# Interface changes in a minibinder designed against a Bacteroidales thioesterase family protein

The target was a thioesterase family protein from Bacteroidales, and the sequence used may represent a single domain.

Target sequence: MTNLKAFQDYYPEAFGHCFGCGAENPHGLHIKSYWNDDANDATIAFYTPQPYHTGGYPGYVYGGLIAAILDCHGNGTAAAAGYRFHGRAMGSLPALRYVTASLQLDYLKPTPMGMTLELHARILEVTARKVRMELWLTAAGVVTVKAQMVSVALPPSP

Starting minibinder, 84 residues: DALRAQYNSPEGKELREKFLSALSQKDPKAAEFLAEFLGVLVSGLPSRIERIRTAHEFEQIIRENIIDNGMSISFDEAFERFLQ

The site consisted mainly of strands and loops. Target Tyr34, Ile44, Phe46 and Tyr47 formed a hydrophobic patch, bordered by His30, Lys32, Thr48, Thr116 and the acidic Asp37, Asp38 and Glu118. The starting binder met this surface with helix 4.

All complexes were modeled, and the binding outcomes drawn from them were predictions, not measurements. Each candidate was made from the running best and compared with it.

## Helix 4 at the hydrophobic patch and its rim

In candidate 1, Ser21Ala/His56Tyr was predicted to leave complex formation about the same. Binder position 21 had no steady target contact in either form. Binder His56 had rested against target Phe46 and Tyr47 and hydrogen-bonded to Thr48. Tyrosine kept the aromatic packing, reached Thr116 and bonded to the Thr48 backbone. Possibly offsetting this, binder Arg48 lost its packing with target Asp37, and binder Glu64 its bond to target Gln50. Neither change was kept.

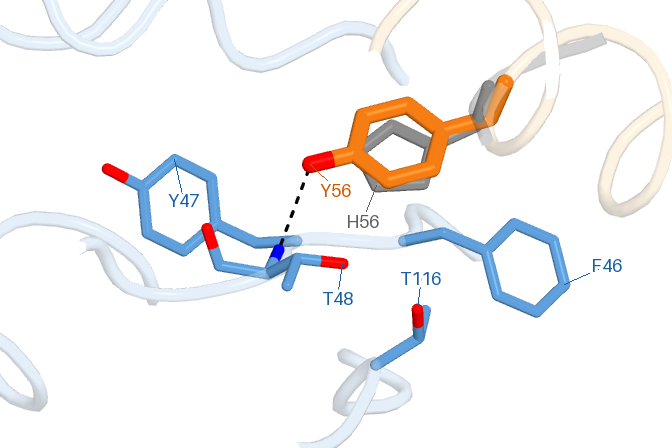
Binder His56Tyr with target Phe46, Tyr47, Thr48 and Thr116, showing the old side chain in gray, the new one in orange and target residues in blue. Dashes in these pictures mark polar contacts in a single prediction; the discussion ignores those that don't recur across predictions.

When the binder carried His56Asp (candidate 2), its predicted affinity fell. The binder could not be placed reliably, so the new contacts were unknown. A short, charged aspartate was presumably a poor substitute for a ring against target Phe46 and Tyr47. Histidine stayed.

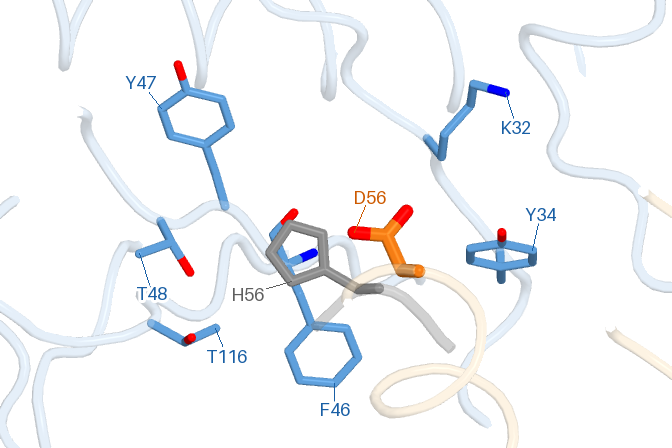
Binder His56Asp with nearby target residues, including Phe46, Tyr47 and Thr48.

Swapping in Glu59Leu (candidate 3) gave a design expected to bind much like the running best. A salt bridge to target Lys32 gave way to packing against the same residue. Lysine offers a hydrocarbon stem as well as a charge, which may explain why either partner served. The change was not adopted.

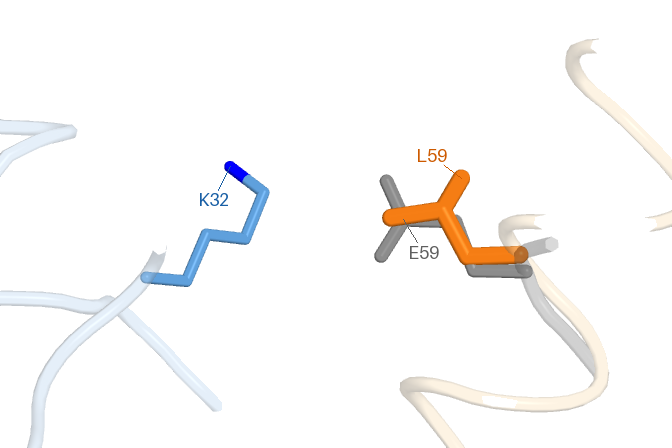
Binder Glu59Leu beside target Lys32.

Modified by Glu57Asp (candidate 4), the binder was predicted to bind about as strongly. Glutamate had hydrogen-bonded to target Thr116, which the shorter aspartate only grazed, and binder Arg53 lost its salt bridge to target Glu118. Neither interaction appeared essential. The starting design remained the running best.

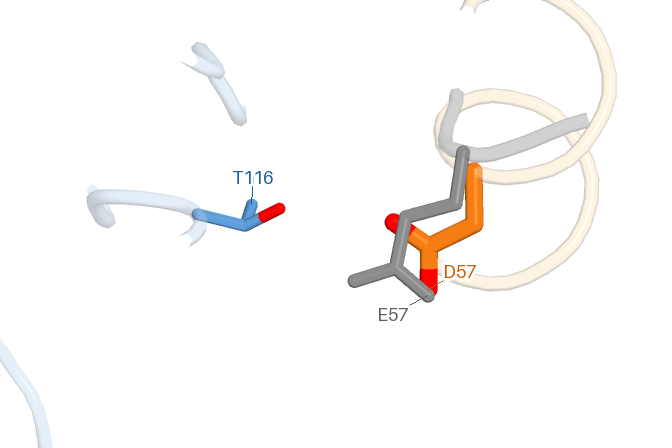
Binder Glu57Asp beside target Thr116.

## The target's N-terminal loop and strands

In candidate 5, Ala35Pro/Ile49Lys was predicted to favor complex formation. On binder helix 3, Ala35 had scarcely reached target Asn3, whereas proline lay against Lys5 and made a backbone-to-backbone hydrogen bond with Leu4. Its rigid ring may have held its carbonyl in a suitable position.

On helix 4, Lys49 preserved isoleucine's contact with target Ile44, added Phe46 and formed a salt bridge with Glu118, as suits a side chain with a nonpolar stem and a charged tip. Binder Arg48 shifted from target Asp37 to Asn36, losing a salt bridge. The two changes could not be credited separately, and both entered the running best.

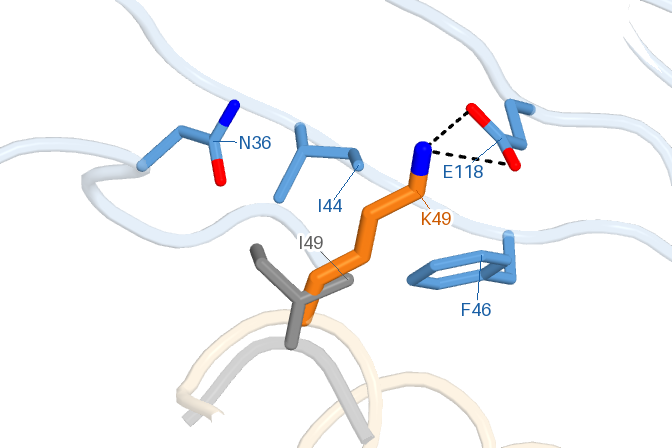
Binder Ile49Lys with target Asn36, Ile44, Phe46 and Glu118.

## Along the contact face of helix 4

With His56Tyr in the binder (candidate 6), computed affinity held roughly steady. In this background, histidine hydrogen-bonded to the target Phe46 backbone as well as to Thr48. Tyrosine again covered Phe46, Tyr47 and Thr116 and bonded to the Thr48 backbone, but binder Glu57 and Glu64 lost their bonds to target Thr116 and Gln50. The larger ring seemed to trade some contacts for others and was not kept.

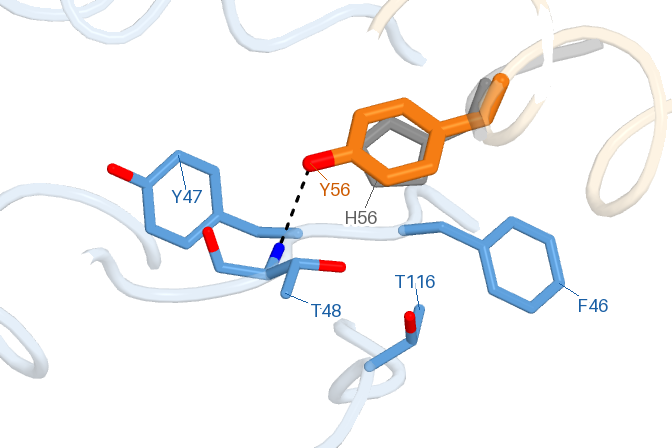
Binder His56Tyr among target Phe46, Tyr47, Thr48 and Thr116.

Introducing Arg63His (candidate 7) produced a weaker predicted binder. Both residues leaned on target His30, and histidine even removed a positive charge from near target Lys32, so the contacts did not explain the decline. Arginine was retained.

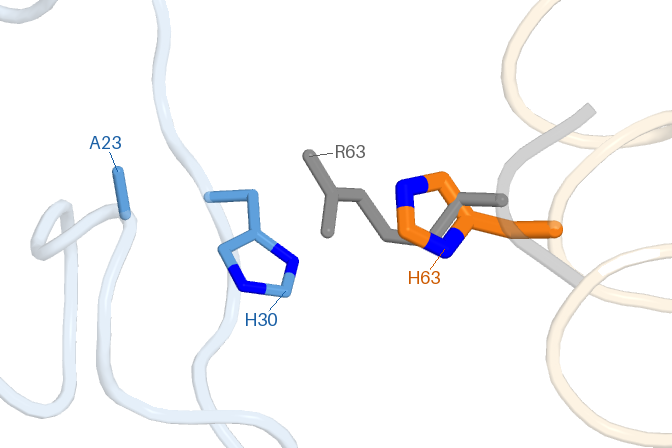
Binder Arg63His with target Ala23 and His30.

Altered by Glu11Asp/Ile52Val (candidate 8), the binder was expected to bind less strongly. Binder position 11, on helix 2, made no lasting target contact. Valine, like isoleucine, touched target Tyr34 and Phe46, but with one carbon fewer it may have filled the space less well. The changes were not separated, and both were discarded.

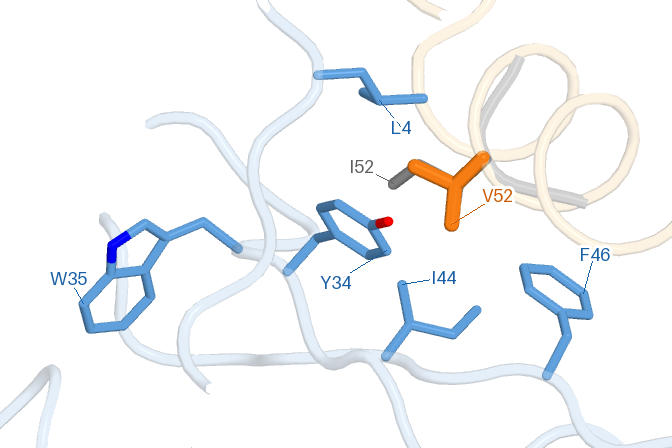
Binder Ile52Val with target Leu4, Tyr34, Trp35, Ile44 and Phe46.

In candidate 9, Ile52Val/His56Tyr was predicted to disfavor complex formation. Valine still met target Tyr34 and Phe46, and tyrosine made the same contacts as in candidate 6. Because His56Tyr alone had been neutral in this background, the smaller side chain at position 52 was the likely cause, in agreement with candidate 8. The running best was unchanged.

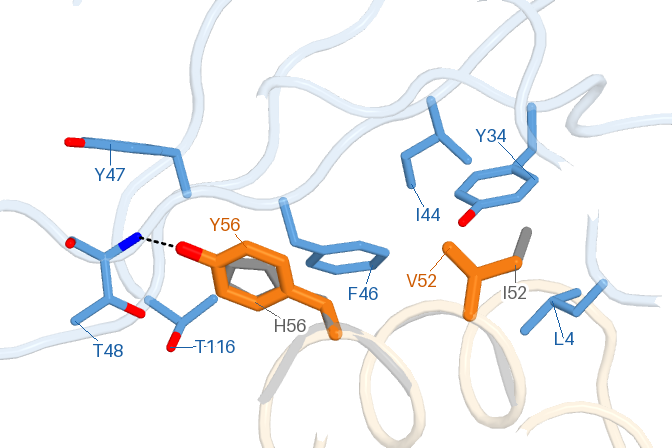
Binder Ile52Val/His56Tyr with target residues including Tyr34, Phe46, Tyr47 and Thr48.

When the binder carried Arg53His (candidate 10), its modeled affinity barely moved. Histidine stayed against target Phe46 but gave up arginine's packing with Thr116 and salt bridge to Glu118, while binder Arg48 regained contact with target Asp37. As in candidate 4, the bridge looked dispensable. The change was set aside.

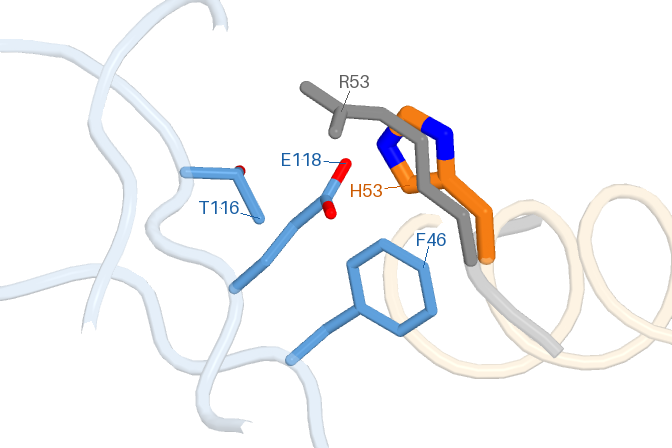
Binder Arg53His with target Phe46, Thr116 and Glu118.

## Helix 4 and the target loops from Pro26 to Asp38

Substituting Asp68Asn (candidate 11) left predicted binding close to that of the running best. Aspartate had only brushed target Pro26, whereas asparagine, whose amide can donate a hydrogen bond, bonded to its backbone. Meanwhile, binder Arg53 lost its bridge to target Glu118. The new bond brought no net benefit, and Asp68 stayed.

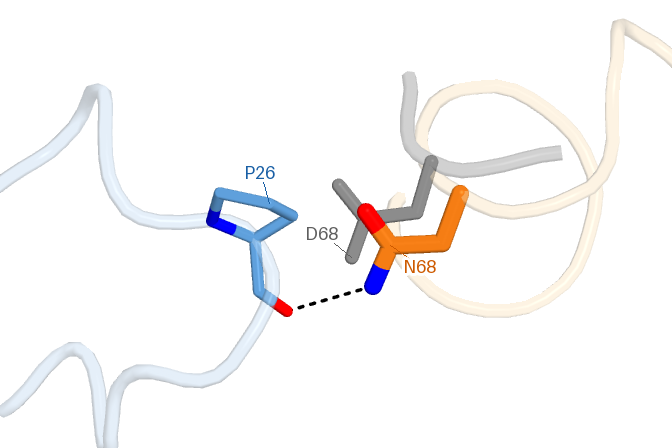
Binder Asp68Asn beside target Pro26.

Modified by Arg48Ile/His56Gln (candidate 12), the binder was predicted to bind far less strongly. Arginine had contacted target Asn36 and hydrogen-bonded to the Trp35 backbone, but isoleucine merely rested on Asp37. Glutamine lost histidine's packing and hydrogen bonds, making only glancing contact with target Lys32, Tyr34 and Phe46. Binder Arg53, Glu57 and Arg63 also lost interactions, suggesting that much of helix 4 had loosened. Neither change could be blamed alone, and neither was kept.

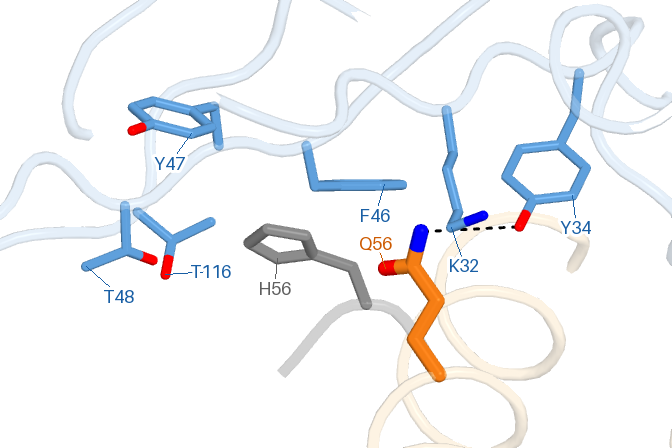
Binder His56Gln with target residues including Lys32, Tyr34, Phe46 and Tyr47.

In candidate 13, Glu59Leu was predicted to favor complex formation. Leucine again replaced the salt bridge to target Lys32 with packing. This time binder Ala31 gained contact with target Phe15, and binder Arg48 with target Asp37, although binder Arg53 lost its bridge to target Glu118. The same change had been neutral in candidate 3, so its value apparently depended on the Ala35Pro/Ile49Lys background, perhaps through slightly different seating of the binder. It joined the running best.

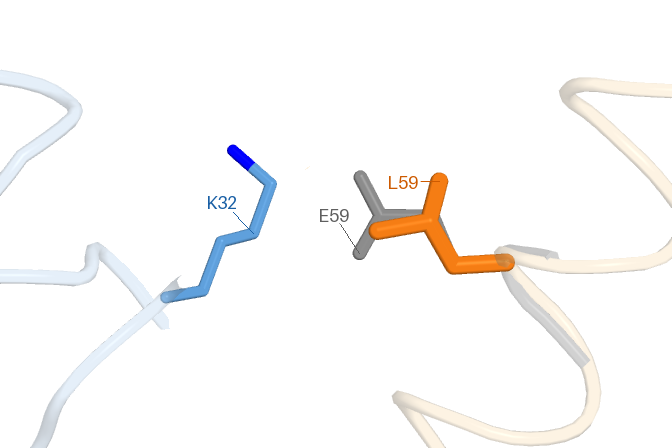
Binder Glu59Leu next to target Lys32.

With Arg48Lys in the binder (candidate 14), expected affinity stayed about level. Arginine now lay along target Asn36 and Asp37, bonding to the Asp37 backbone and forming a salt bridge with Asp38. Lysine instead bonded to the Trp35 backbone and paired with Asp37. This acidic loop seemed to accept either long, positive side chain, and arginine was retained.

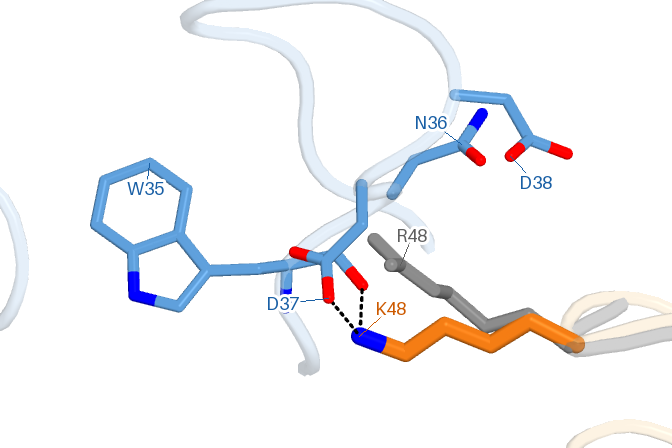
Binder Arg48Lys with target Trp35, Asn36, Asp37 and Asp38.

Swapping in Asp1Asn/Leu59Arg (candidate 15) yielded a stronger predicted binder. Binder residue 1 had no steady target contact before or after. Arg59 kept leucine's packing against target Lys32, despite their like charges, and added a hydrogen bond to Tyr34. The close approach of like charges between binder Arg63 and target Lys32 also disappeared. The contacts made position 59 the more plausible source of the gain, although it was not isolated. Both changes were carried forward.

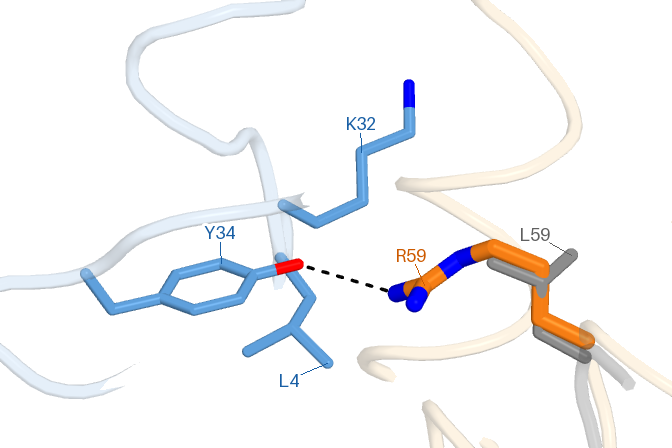
Binder Leu59Arg with target Leu4, Lys32 and Tyr34.

## Helix 3 and the edges of the site

Altered by Glu36Gln/Arg81Leu (candidate 16), the binder was computed to bind about as strongly. Binder position 36 only skimmed target Thr2 and Asn3, charged or not, and position 81 on helix 5 made no steady contact, so little was probably at stake at either. Binder Arg53 recovered its bridge to target Glu118 but left Thr116. The pair was not adopted.

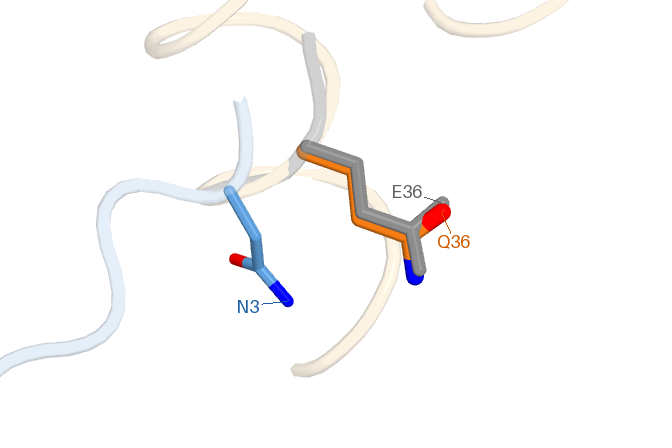
Binder Glu36Gln beside target Asn3.

In candidate 17, Arg63His/Asp68Leu was predicted to disfavor complex formation strongly. Histidine preserved arginine's packing and hydrogen bond with target His30, and leucine settled against target Pro26, which aspartate had hardly reached. These contacts did not account for the large loss. Arg63His had been unfavorable in an earlier background, but the share due to Asp68Leu remained unknown. Both were discarded.

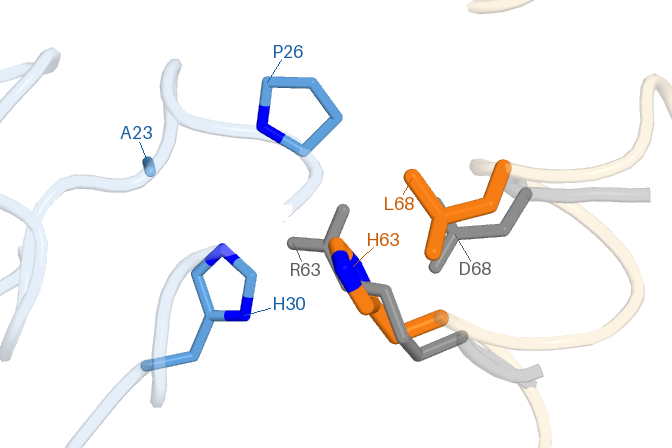
Binder Arg63His/Asp68Leu with target Ala23, Pro26 and His30.

When the binder carried Pro35Gln (candidate 18), its predicted affinity fell. Glutamine touched target Leu4 but lost the backbone hydrogen bond to it and the packing against Lys5. Binder Arg48 moved toward target Trp35, losing its bonds to Asp37 and Asp38, and binder Arg59 came near the like charge of target Lys32. This single change suggested that proline helped position the binder, and Pro35 was retained.

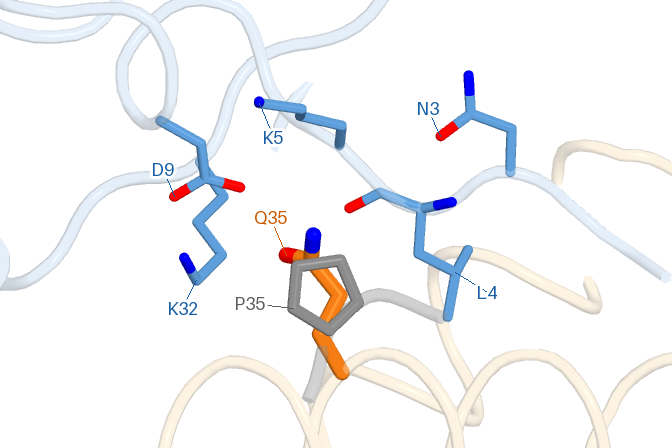
Binder Pro35Gln with target Asn3, Leu4, Lys5, Asp9 and Lys32.

## The interface as a whole

The best design overall was candidate 15, which differed from the start by Asp1Asn/Ala35Pro/Ile49Lys/Glu59Arg. Its predicted binding was far better than that of the starting design, and its interface was modeled with confidence.

Final sequence: NALRAQYNSPEGKELREKFLSALSQKDPKAAEFLPEFLGVLVSGLPSRKERIRTAHEFRQIIRENIIDNGMSISFDEAFERFLQ

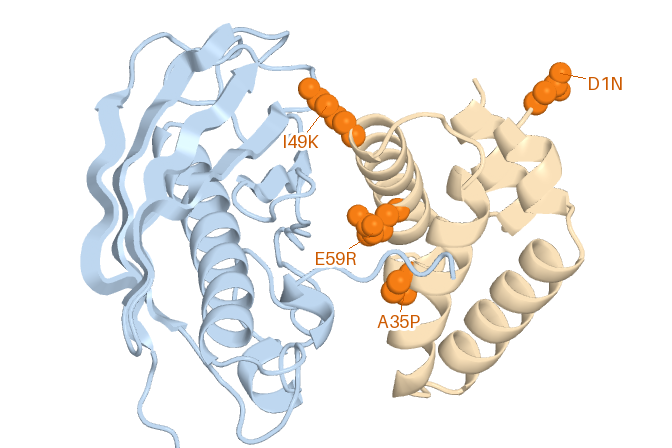
The final complex, with the target in pale blue, the binder in pale orange and side chains that differ from the start as orange spheres.

At the center of the interface, the predictions favored isoleucine at binder position 52, against target Tyr34 and Phe46, and a hydrogen-bonding ring, histidine or tyrosine, at 56, against Phe46, Tyr47 and Thr48. Around these, they favored long, positive side chains able both to pack and to form polar bonds. Arginine or lysine at 48 suited the target's acidic loop, and arginine at 63 suited His30. Binder Lys49, reaching target Glu118, and Arg59, reaching target Tyr34, fitted this pattern, though each arrived with a second change. On helix 3, proline at 35 was preferred against the target's N-terminal loop.

Binder positions 36, 53 and 57 tolerated the polar replacements tried, as did 68 with asparagine. The predictions argued against valine at 52, aspartate at 56, histidine at 63 and glutamine at 35, and most strongly against the combinations Arg48Ile/His56Gln and Arg63His/Asp68Leu.